# Reading the interface between a minibinder and a MaoC family dehydratase

The starting design is a 73-residue minibinder that lays one of its strands alongside a strand of its target, a bacterial MaoC family dehydratase.

Target sequence: MKESFNFLRRQAEDTYIECYGVDFEDFEVGQVFEHRPGRTFEEGDCHKHALQSLDLTPHLVDRNYARAVRGEKMQVAETYLLSMMAMTTKTFGKVVANLSLTDVVLQPVYAEDTILLESEILGKRESASRPDQGILHVRTRAHNQHGDEVCRFERKFLVYRKGHGPYRAAGY

Starting binder sequence: GRREVTVEITAPLHLNKDMGKLPLLFRAAEEKAQEEFPDLVVEPSGRARISMPEMGEDDPPKPVTLRPVFVLR

Nothing here has been tested at the bench: structures and binding outcomes alike are computed.

In the binder's third strand, A48, I50 and M52 form backbone hydrogen bonds with target L106, V104 and L101. The binder's helix rests P23 and F26 against target T79, while binder E43 reaches target Y65 and R70. Each round makes one change to the best design so far.

## Round 1: R49P

What does proline do in the pairing strand?

Prediction: R49P is predicted to impair binding. R49 lies against target V105, near the like charge of target R152. Proline removes that charge, yet the binder can no longer be placed reliably, perhaps because proline distorts the strand.

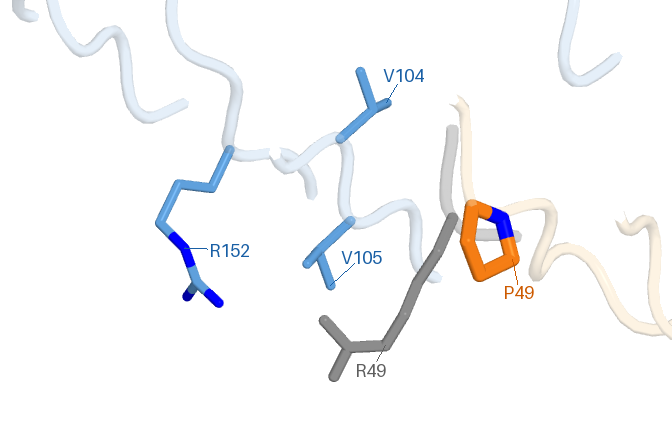
R49P beside target V104, V105 and R152, with the old side chain gray, the new one orange and target residues blue. Each close-up shows one of several predicted models, with close polar atoms joined by dashes; only those that persist from model to model count as bonds in the text.

## Round 2: G46K

How does lysine fare in the loop just before that strand?

Prediction: G46K is expected to reduce affinity. Glycine only grazes the target around Q75, E78 and P108, and with lysine the binding arrangement becomes uncertain. The loop may need glycine's small size or flexibility.

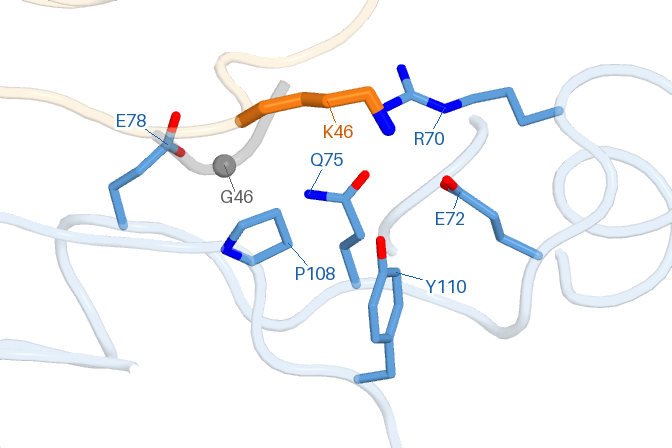
G46K laid onto the earlier design's pose, near target Q75, E78 and P108.

## Round 3: S45W

What if the neighboring serine becomes tryptophan?

Prediction: With S45W, predicted binding is about the same. Serine makes only glancing contact. W45 forms a backbone hydrogen bond to target Q75, and binder P44 gains contact with target T57, but these bring no evident advantage. Serine stays.

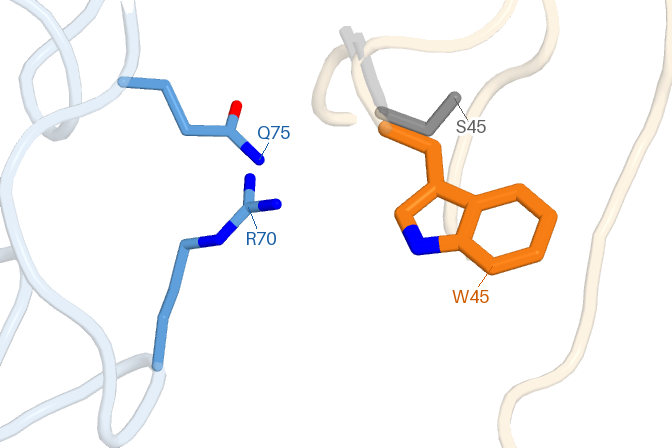
S45W with target R70 and Q75.

## Round 4: R73V

What happens when the binder ends in valine?

Prediction: The R73V variant is expected to be a much stronger binder, and it becomes the best design so far. Arginine's hydrogen bond to target Y65 gives way to a faint touch on target V69. Elsewhere, binder L15 gains contact with target L101, while binder M52 loses its backbone bond to that residue and binder E54 stops packing against target K156. These contacts do not explain so large a gain.

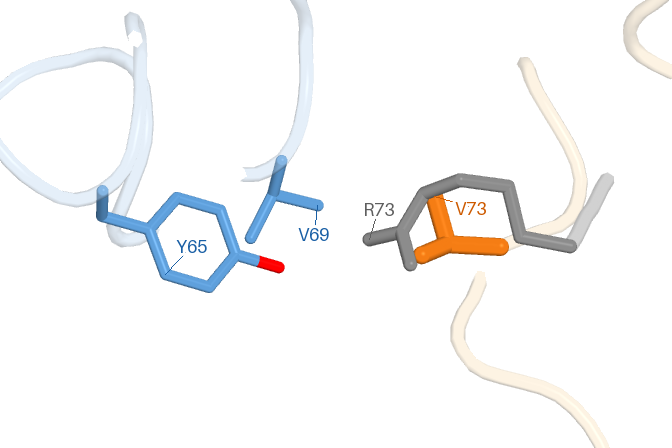
R73V with target Y65 and V69.

## Round 5: L15F

How does an aromatic ring compare with leucine in this binder loop?

Prediction: Predicted binding is weaker with L15F. Both side chains lie against target N98 through L101, but binder N16 loses its packing against target N98. The bulkier ring may nudge its neighbor aside without reaching anything new.

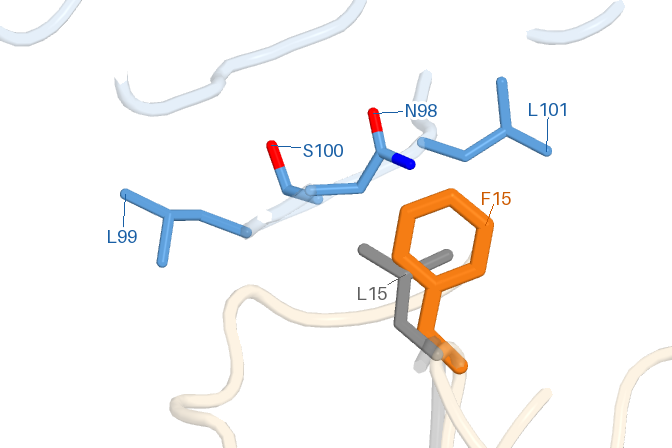
L15F with target N98, L99, S100 and L101.

## Round 6: I50V

Does one carbon matter in the middle of the pairing strand?

Prediction: I50V is expected to reduce affinity sharply. I50 both pairs with the backbone of target V104 and nestles against it, whereas the valine variant has no dependable placement. Valine generally suits strands, so lost nonpolar packing is the likelier cause.

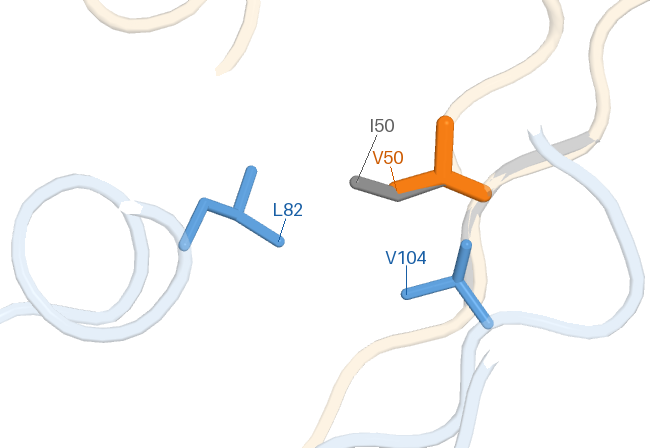
I50V with target L82 and V104.

## Round 7: R47K

What comes of exchanging one positive side chain for another?

Prediction: R47K is expected to leave affinity essentially unchanged. Arginine rests against target Q107 and P108, and lysine keeps only P108, suggesting that the Q107 contact adds little. Arginine is retained.

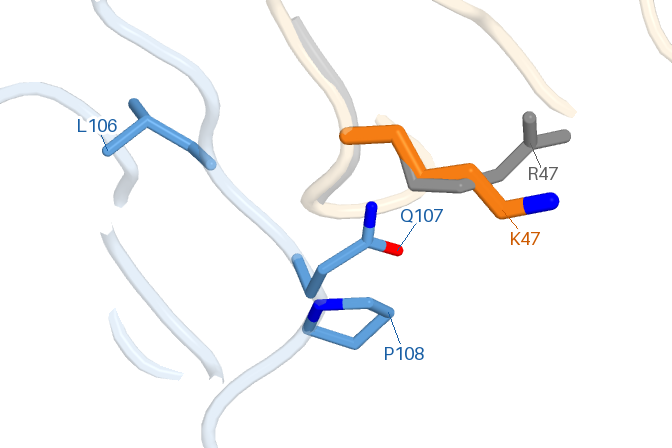
R47K with target L106, Q107 and P108.

## Round 8: G46D

How does a short, acidic side chain fare at position 46?

Prediction: G46D is predicted to impair binding severely. In the best design so far, the G46 backbone hydrogen-bonds to target E78. With aspartate, it is unclear where the binder sits. Repulsion from E78 could contribute, but positive lysine also fares poorly, which points toward crowding or backbone shape.

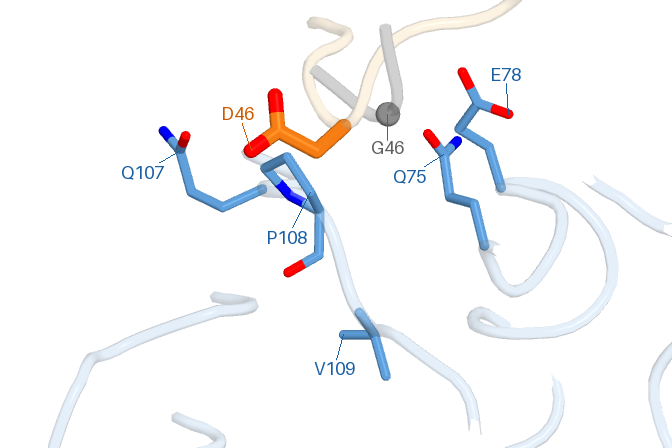
G46D laid onto the earlier design's pose, near target Q75, E78, Q107 and P108.

## Round 9: R2D

What follows from reversing a charge near the binder's N terminus?

Prediction: The R2D variant is expected to be a far weaker binder. Despite their like charges, binder R2 leans on target R70 and hydrogen-bonds to its backbone. Aspartate looks complementary but makes no lasting target contact, possibly because it is too short.

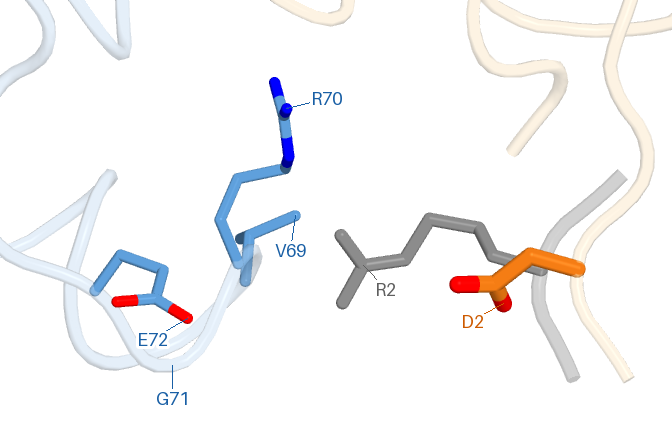
R2D with target V69, R70, G71 and E72.

## Round 10: F26A

What if the helix carries alanine in place of phenylalanine?

Prediction: Predicted binding is much weaker with F26A. The ring covers target E78 and T79, whereas alanine scarcely reaches T79. Binder P44 gains contact with target T57, but binder G46 loses its bond to target E78. The ring probably steadies this whole patch.

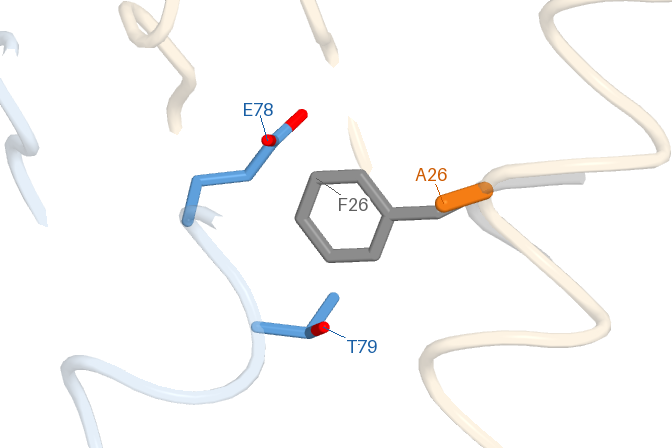
F26A with target E78 and T79.

## Round 11: M55Q

How does a polar side chain do just past the pairing strand?

Prediction: M55Q is predicted to improve binding and is carried forward. Either residue pairs with the backbone of target L99, so the differences lie elsewhere. Binder M52 regains its backbone bond to target L101, binder E54 adds a salt bridge to target R125, and binder E57 meets target A97. Binder L15 and E54 lose packing against target L101 and S100, respectively. Glutamine may let the loop settle more favorably overall.

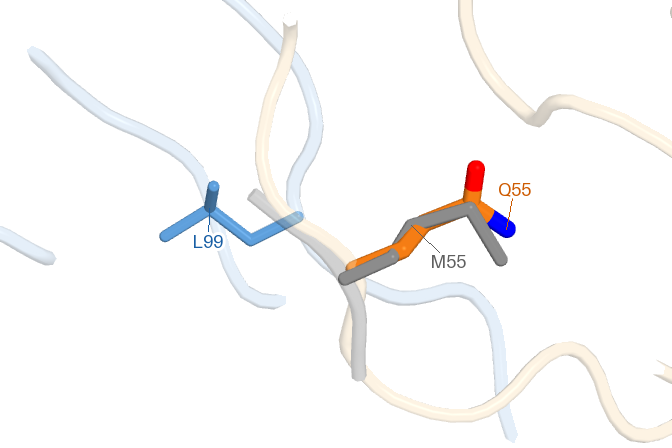
M55Q with target L99.

## Round 12: M52R

What does arginine do in place of the strand's methionine?

Prediction: M52R is expected to reduce affinity greatly. M52 lies against target L101 and pairs with its backbone, while the arginine variant cannot be positioned with confidence. A charged group is probably a poor partner for this nonpolar spot.

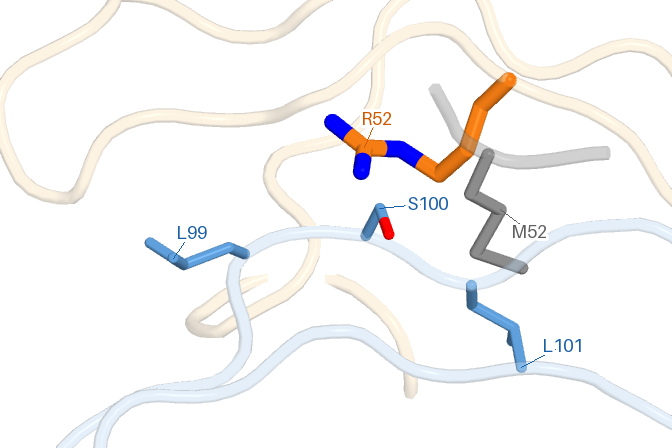
M52R with target L99, S100 and L101.

## Round 13: S51N

What if the strand's serine grows into asparagine?

Prediction: S51N is expected to enhance affinity, and it joins the best design so far. Serine only brushes target L101 and T102, whereas asparagine settles against T102. Its extra reach and polar amide plausibly suit the threonine.

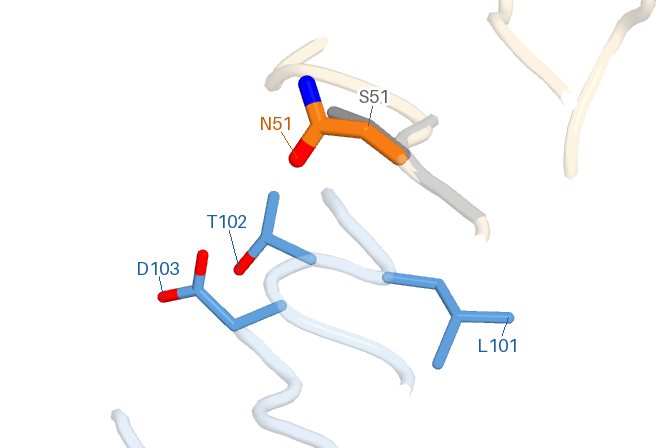
S51N with target L101, T102 and D103.

## Round 14: N51I

And how does isoleucine compare at the same position?

Prediction: N51I is predicted to impair binding markedly. The contact with target T102 disappears, and isoleucine finds no consistent partner. Binder I50 and E54 gain packing against target L82 and S100, but binder A48 loses its packing against target L106, and E54 its salt bridge to target R125. A branched, nonpolar side chain may shift how the strand lies.

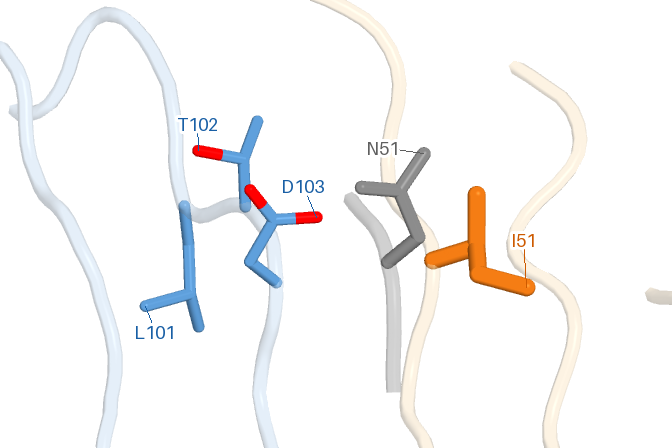
N51I with target L101, T102 and D103.

## Round 15: E54P

What does proline do in the loop after the strand?

Prediction: With E54P, predicted binding is far weaker. Glutamate touches target L99 and forms salt bridges with target R125 and K156. Proline only rests against target S100, and binder A48 loses its packing against target L106. The missing charge pairs probably matter, as may the stiffer backbone.

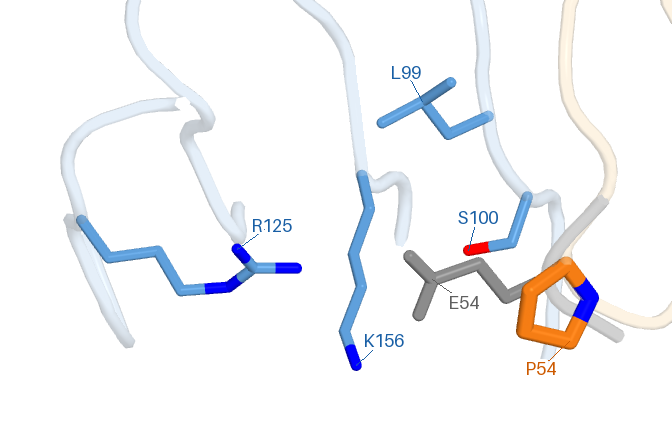
E54P with target L99, S100, R125 and K156.

## Round 16: V73M

Does a longer nonpolar residue at the C terminus make a difference?

Prediction: The V73M variant is expected to bind about as well, so valine stays. Methionine sits against target V69 and R70, which valine merely skims, but binder V71 loses its contact with R70. The two effects may cancel.

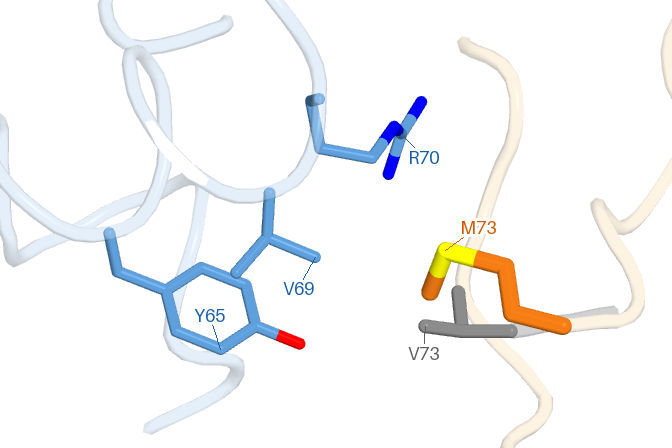
V73M with target Y65, V69 and R70.

## Round 17: G46L

What about an uncharged side chain at position 46?

Prediction: G46L is expected to reduce affinity steeply. Glycine's backbone bonds to target E78, while the leucine variant has no trustworthy placement. Positive, negative and nonpolar replacements all do worse, suggesting a constraint of space or backbone geometry.

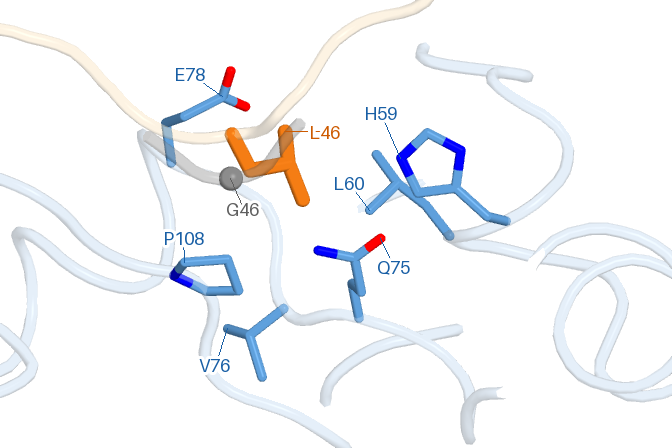
G46L laid onto the earlier design's pose, near target H59, Q75, E78 and P108.

## The design with R73V, M55Q and S51N

The best design overall carries these three changes and is predicted to bind much more strongly than the start, with a confidently modelled interface.

Final binder sequence: GRREVTVEITAPLHLNKDMGKLPLLFRAAEEKAQEEFPDLVVEPSGRARINMPEQGEDDPPKPVTLRPVFVLV

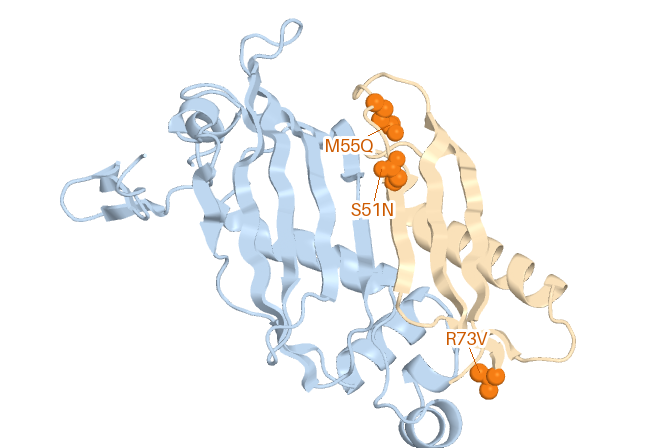
The whole final complex, with the target pale blue, the binder pale orange and the side chains that differ from the start as orange spheres.

## What does this target want from a binder?

The predictions favor backbone pairing along target L99 to L106, through binder A48, I50, M52 and Q55. They prefer substantial nonpolar side chains at binder positions 50 and 52, with asparagine between them against target T102.

Around that strand, they favor acidic E54 near target R125 and K156, aromatic F26 over target E78 and T79, and a long arginine at position 2 reaching the target backbone around V69 and R70. Leucine is preferred to phenylalanine at binder position 15, glutamine to methionine at 55, and valine or methionine to arginine at 73.

They argue against replacing binder G46, putting proline at 49 or 54, shrinking 26 or 50, and placing aspartate at 2, isoleucine at 51 or arginine at 52. Added contact alone, as with binder W45, need not strengthen predicted binding.